Q: A tryptophan stands out at the binding site of this target, a DUF2384 domain-containing protein from Burkholderia. The target sequence is: MIRLEQYYAGDDVWKNFSDLFAKFKDFPEVRDLAKALNGHLDLAYTIYWVAGPTSAQKWISSNVPALDNISPIDCTDDPELIKRLRECLMRMPS

The starting design, a minibinder, is: MSEERKKEIKEIIEENIDKFIEVVKEAYPEIKNKAENGGLDDNGIKKALEIAVKEYLVEEYGFEPEDFDEVKEELSKIMEELLEVYKELEKEDQ

In silico complex, binder last:
């Protein structure tokens, strides 16, 4: 079983992707997500959009199959799990 | 959300396909530049187009986050068509 972080092409790819959503960084909902995500603002505004504004708070606490059944919050303290979460977000369908 | 609102927002989506195509054409130069500089794949391009379309729906029809959740499937189908419009512009640009 290949885990998503093995496909991660680099921080520049993540930055270009996540910058699409940076306009949401000052929304109160995004700031709350960032606090829950251990201060990772780029994860917060990306999740806000990709998981959906009304679903994002629940999603970050939910075990996600694509993350090997851990939550987005669980990923935030491990650099390799952050890559897994980033790759998951870049692959999620619209 | 009321059943009346659910019907209204789905009709707005169906009635505005030509406007969404205009939005894609207007957004094309910026998205193309970002894709070439940052290596956005088709999923990333589709997400960038989706932002532009959702901004149009907010500005013109006052869509709220809950409205987008309700029409997620309809928008997803339309975004596949809009990605094809983008790809045709890309061919002309060669």
């Amino acid at each position: 079983m290949i885990r998503l972080e093995q496909y991660y092409a680099g921080d520049d790819v993540w930055k270009n992707f996540s910058d699409l959503f940076a306009k949401f960084k000052d929304f109160p909902e995004v700031r709350d997500l960032a606090k829950a995500l251990n201060g990772h603002l780029d994860l917060a505004y990306t999740i806000y959009w990709v998981a959906g504004p009304t679903s994002a708070q629940k999603w970050i606490s939910s075990n996600v199959p694509a993350l090997d059944n851990i939550s987005p919050i669980d990923c935030t303290d491990d650099p390799e799990l952050i890559k897994r979460l980033r790759e998951c977000l870049m692959r999620m369908p619209s | 959300m009321s059943e009346e609102r659910k019907k209204e927002i789905k009709e707005i989506i169906e009635e505005n396909i030509d406007k969404f195509i205009e939005v894609v054409k207007e957004a094309y130069p910026e998205i193309k530049n970002k894709a070439e500089n940052g290596g956005l794949d088709d999923n990333g391009i589709k997400k960038a187009l989706e932002i532009a379309v959702k901004e149009y729906l907010v500005e013109e029809y006052g869509f709220e986050p809950e409205d987008f959740d309700e029409v997620k499937e309809e928008l997803s189908k339309i975004m596949e068509e809009l990605l094809e419009v983008y790809k045709e512009l890309e061919k002309e640009d060669q």

How do the two meet?

A: That tryptophan, target W49, lies against the binder's second helix, as do target F17, L20 and F21. The binder's first helix, a loop and its third helix add contacts around them. Every structure and binding outcome here is computed, and none is measured.

Q: Call the best design so far the parent sequence. Does the replacement K34L make it a weaker binder?

A: Yes, much weaker in the prediction. K34, in the binder's first helix, rests against target L20. Leucine might seem a natural partner for another leucine, but the variant has no reliable pose. Lysine's reach or charged tip may matter.

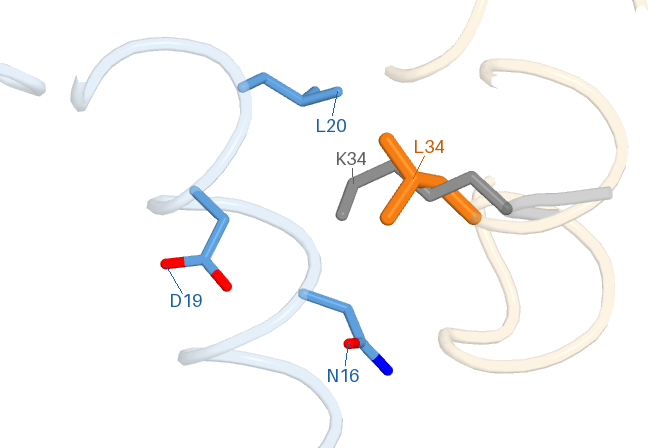
K34L beside target N16, D19 and L20, with the old side chain gray, the new one orange and target residues blue. Only one of the repeated predictions is pictured each time, with dashes for its possible hydrogen bonds; the text goes by what most predictions agree on, which may be fewer bonds.

Q: Does D69L make the association less stable?

A: Yes, it is predicted to be less stable. D69, in the binder's third helix, forms a hydrogen bond with target T54. A leucine side chain cannot do that, which may be why the binder's placement becomes uncertain.

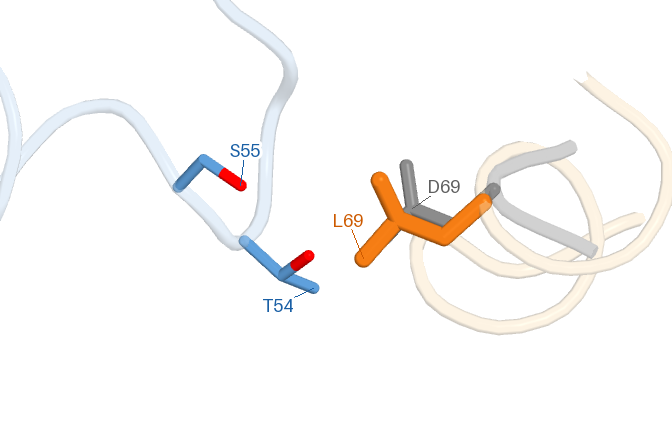
D69L with target T54 and S55.

Q: Would G38A bind any differently from the parent sequence?

A: Yes, far more weakly as modelled, with no dependable pose. The backbone of G38, in the binder's loop, hydrogen-bonds to target N16. Glycine allows backbone shapes that other residues resist, so even a methyl group could disturb this turn.

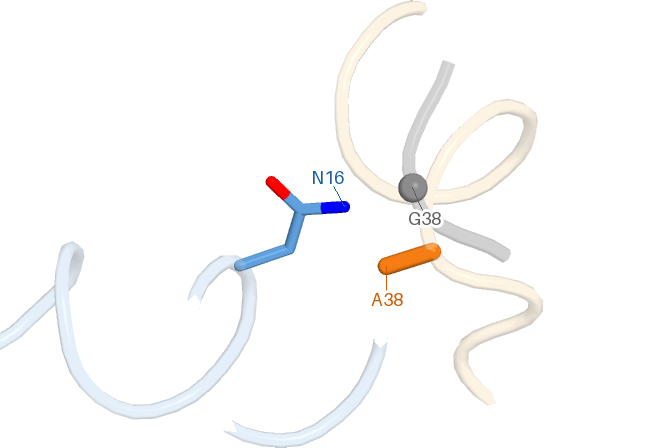
G38A next to target N16.

Q: How does G38K bind compared with the parent sequence?

A: It is expected to bind more weakly, though the drop is smaller than with alanine. No trustworthy pose shows whether the bond to target N16 survives, or why lysine costs less. Both results suggest that the loop prefers glycine.

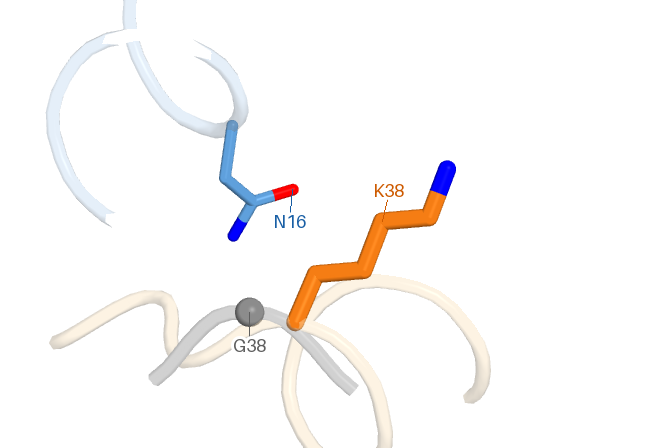
G38K next to target N16.

Q: What is the predicted consequence of K34R?

A: Decline. Arginine keeps the positive charge, yet the complex in which binder K34 leans on target L20 is no longer predicted with confidence. Charge alone seems insufficient, and lysine's slimmer tip may fit better.

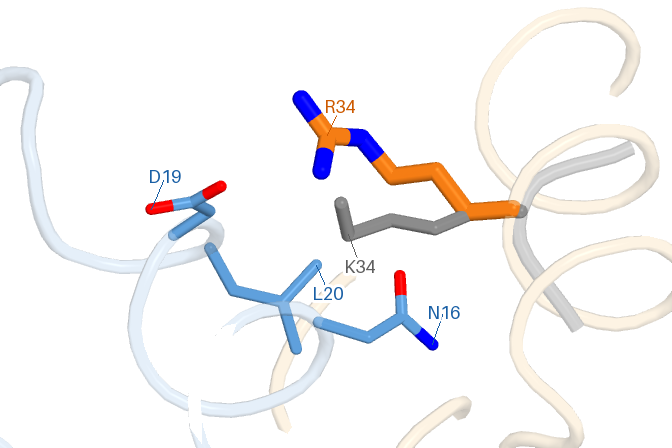
K34R with target N16, D19 and L20.

Q: Does N43A leave binding better or worse?

A: Far worse, by the prediction. N43, in the binder's second helix, hydrogen-bonds to the backbone of target M90 and M92, near the chain's end. Alanine lacks the amide for this, and the variant has no convincing pose, suggesting a lost anchor.

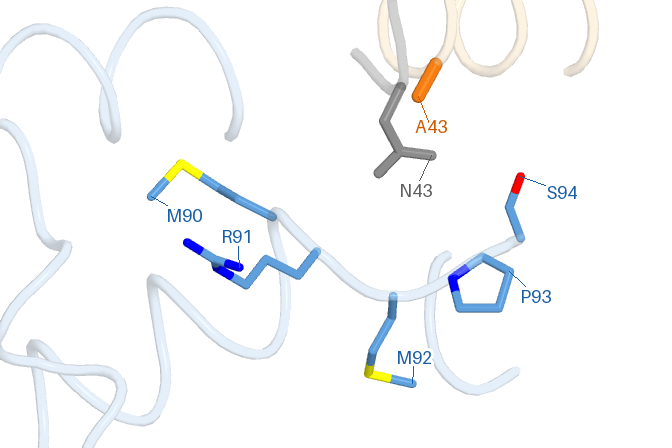
N43A with target residues M90 through S94.

Q: Does D69Q weaken the binder?

A: Yes, computed binding is weaker, and the pose is uncertain. Glutamine can form hydrogen bonds, but it is longer than aspartate and uncharged. Taken with D69L, this suggests that the contact with target T54 suits a short, acidic side chain.

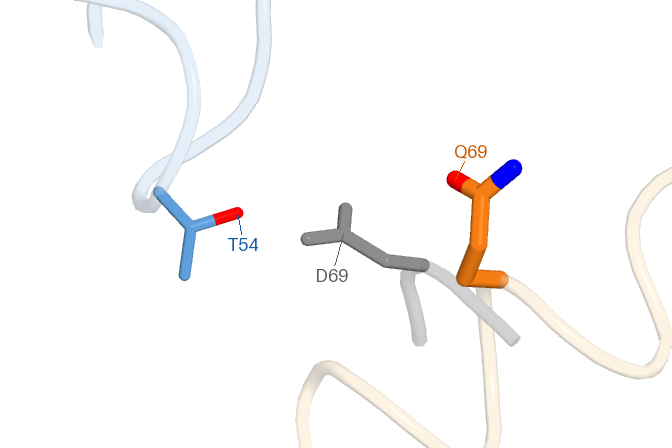
D69Q beside target T54.

Q: Does K34Y destabilize the association?

A: Yes, it is predicted to be much less stable. A bulky ring replaces the flexible chain lying on target L20, and no clear arrangement emerges. Leucine, arginine and tyrosine all fall short, so lysine's combination of shape and charge probably matters.

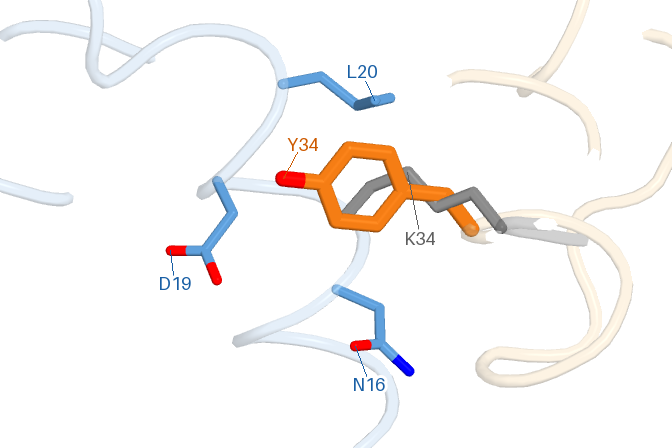
K34Y with target N16, D19 and L20.

Q: Would A48I change how the binder holds the target?

A: Yes, the modelled hold is far weaker. A48, in the binder's second helix, sits against target L20. Branched isoleucine probably needs more room than this close approach allows, although there is no reliable pose to confirm a clash.

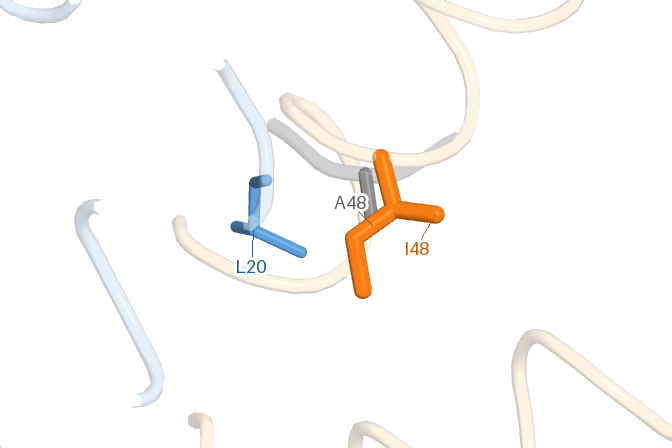
A48I beside target L20.

Q: Describe how K47A binds relative to the parent sequence.

A: Much more weakly, the prediction says. From the binder's second helix, K47 lays its hydrocarbon stem against target F17, F21 and V50 and hydrogen-bonds to the backbone of target M92. Alanine has neither the reach nor the amine, a likely reason the variant cannot be placed confidently.

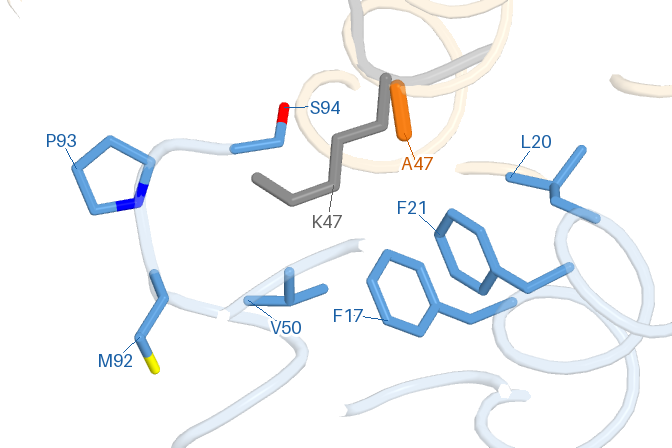
K47A with target F17, L20, F21, V50 and M92 through S94.

Q: Sum up the predicted effect of E55K.

A: A steep decline. E55, also in the binder's second helix, forms a salt bridge with target K23. Reversing the charge presumably turns attraction into repulsion, and the variant has no credible pose of its own.

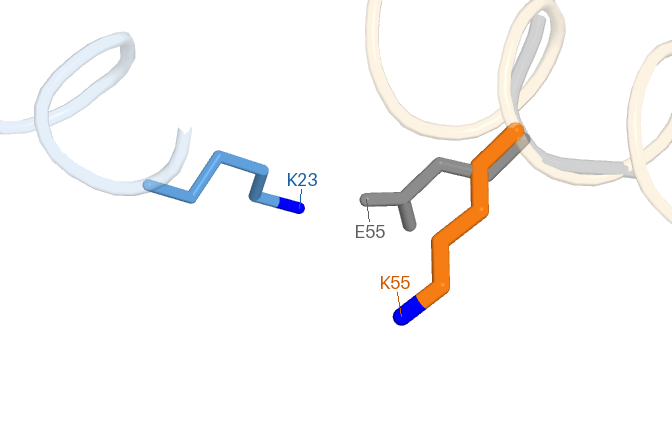
E55K laid onto the earlier design's pose, beside target K23.

Q: Is binding better or worse with A48P?

A: Far worse as computed, with the binder's position left uncertain. Proline lacks the backbone hydrogen a helix relies on, so it may distort the stretch where binder A48 meets target L20. Alanine, both small and helix-friendly, beats either replacement.

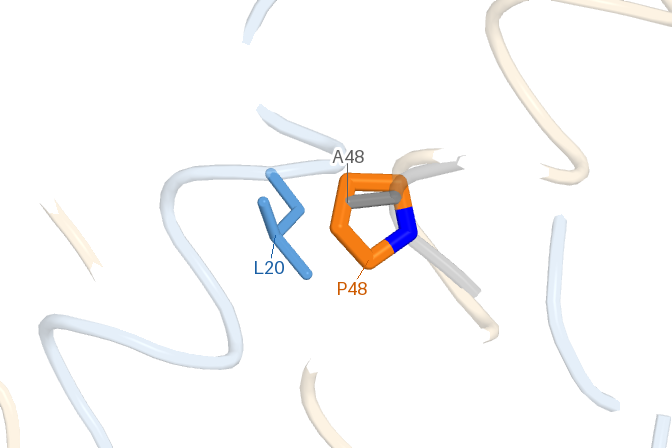
A48P laid onto the earlier design's pose, beside target L20.

Q: Does K46A make this a weaker binder?

A: No, predicted binding is about unchanged. K46, in the binder's second helix, only grazes target S94, and alanine makes no lasting contact. Binder K34 gains a hydrogen bond to target N16 without evident benefit. The starting design remains the parent sequence.

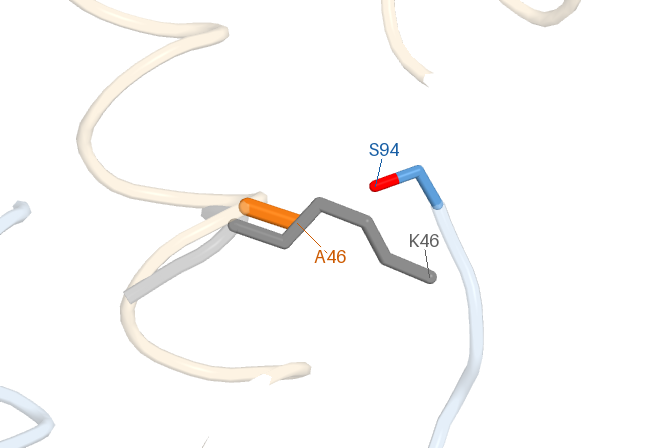
K46A near target S94.

Q: Does N43F make the association less stable?

A: Yes, it is predicted to be far less stable, and no believable pose emerges. Phenylalanine's ring cannot make the hydrogen bonds that binder N43 forms with the backbone of target M90 and M92. A small and a large nonpolar residue both fare badly here, which points to the missing amide as the shared problem.

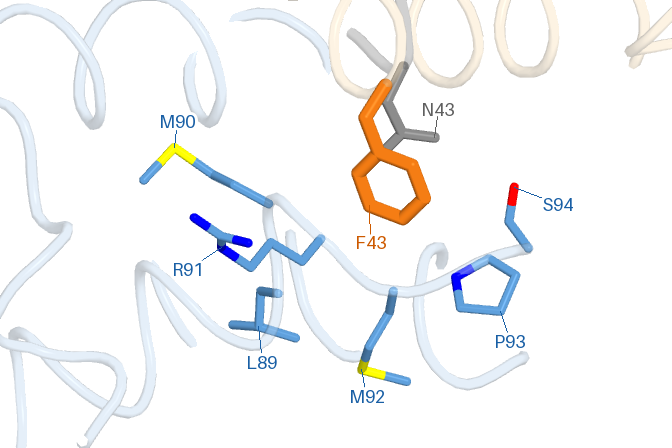
N43F with target residues L89 through S94.

Q: Would E66L bind any differently from the parent sequence?

A: Yes, far more strongly as modelled. E66, in the binder's third helix, has no consistent target contact, whereas leucine settles against target T54, plausibly suiting threonine's methyl group. Elsewhere, binder F68 now meets target W49, and binder K34 hydrogen-bonds to target N16. That bond also appears with K46A, so the new packing is the likelier explanation. E66L joins the parent sequence.

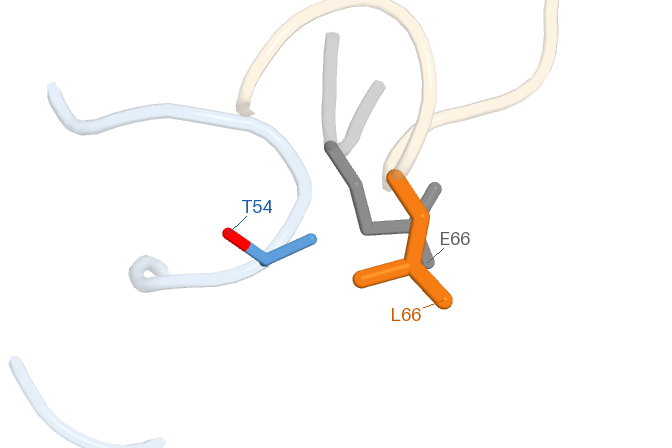
E66L beside target T54.

Q: Describe how I51M binds compared with this new parent sequence.

A: It is predicted to bind much more tightly. In the parent sequence, I51, in the binder's second helix, nestles among target F21, F24 and W49. Methionine touches the same rings, but its unbranched, flexible chain and its sulfur may fit them better. The contacts further along the helix also shift. Binder E55 and V58 now rest on target F24, and the salt bridge with target K23 passes from binder E55 to E59. This suggests that methionine lets the helix seat itself more snugly on the aromatic patch. The parent sequence now carries I51M/E66L.

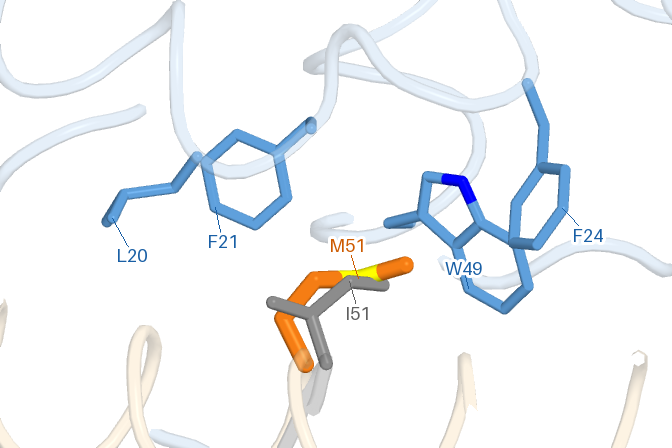
I51M with target L20, F21, F24 and W49.

Q: What is the computed consequence of E59R?

A: Decline. E59, in the binder's second helix, pairs with the positive charge of target K23. Arginine, itself positive, finds no lasting partner on the target. Binder E55 resumes its salt bridge with target K23, but that apparently does not make up for the loss. The parent sequence keeps E59.

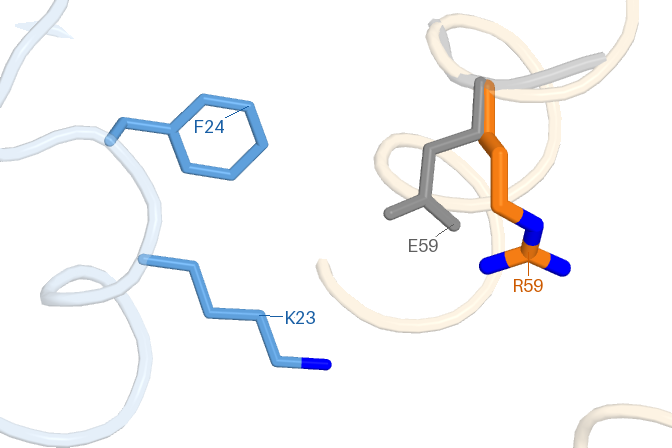
E59R near target K23 and F24.

Q: Tell me whether G39L leaves binding better or worse.

A: Far worse in the prediction. G39, in the binder's loop, just brushes target V13 and N16. Leucine lies against target D12 and N16, but binder K34 loses its hydrogen bonds to target N16, including those involving either backbone. The added bulk probably displaces this polar network, so the new packing seems to cost more than it brings. The glycine stays.

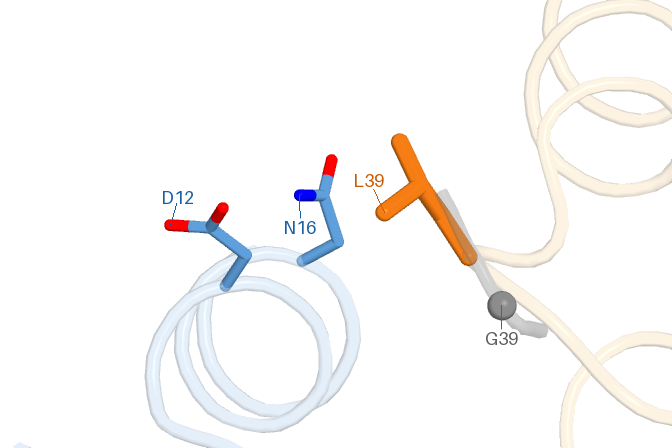
G39L with target D12 and N16.

Q: Does F68Y make this a weaker binder?

A: Yes, it is expected to be much weaker. F68, in the binder's third helix, leans on target W49, and tyrosine does too, but the surrounding contacts change. Binder E50 gains a hydrogen bond to target W49, binder M51 reaches target K23, and binder K54 meets target F24. Meanwhile, binder E55 no longer rests on target K23 and F24, and binder K34 loses its bond to the backbone of target N16. The extra hydroxyl may nudge the binder into a poorer fit, though these gains and losses do not clearly explain so large a drop. F68 is retained.

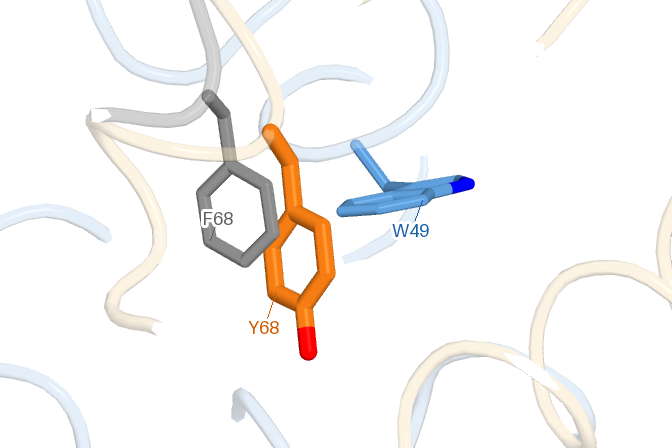
F68Y beside target W49.

Q: Which design is best overall?

A: It is I51M/E66L, which is predicted to bind far better than the starting design and has a confidently modelled interface. Its sequence is: MSEERKKEIKEIIEENIDKFIEVVKEAYPEIKNKAENGGLDDNGIKKALEMAVKEYLVEEYGFEPLDFDEVKEELSKIMEELLEVYKELEKEDQ

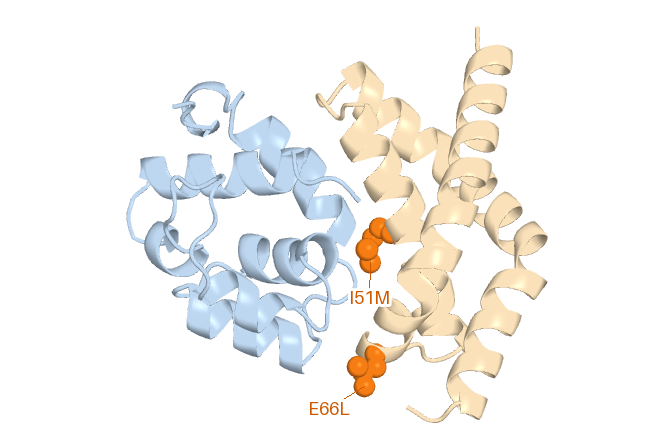
The whole final complex, with the target pale blue, the binder pale orange and the I51M/E66L side chains as orange spheres.

Q: What does this target want from a binder?

A: The predictions favor a helix laid across the hydrophobic patch of target F17, L20, F21, F24 and W49. On the binder, that means a flexible methionine at 51 among the rings and a small alanine at 48 against target L20. It also means a lysine at 47, whose stem covers nonpolar surface while its amine reaches the backbone of target M92 and P93. In the binder's third helix, they favor phenylalanine at 68 against target W49 and leucine over glutamate at 66, although that leucine's contact with target T54 is not among the main ones in the final complex.

Around this core, the predictions favor closely matched polar groups. Binder N43 ties down the backbone of target M90 and M92, and binder D69 bonds to target T54. Binder K34, together with a loop that keeps G38 and G39, accommodates target N16, while binder E55 and E59 supply negative charge near target K23. Binder K46 appears dispensable.

The changes to avoid are positive charge at binder position 55 or 59, side chains on the two loop glycines, bulk or proline at 48, and a hydroxyl on the ring at 68. Stripping the amide from 43 or the long chain from 47 is also costly, and even modest replacements such as K34R and D69Q lower predicted binding.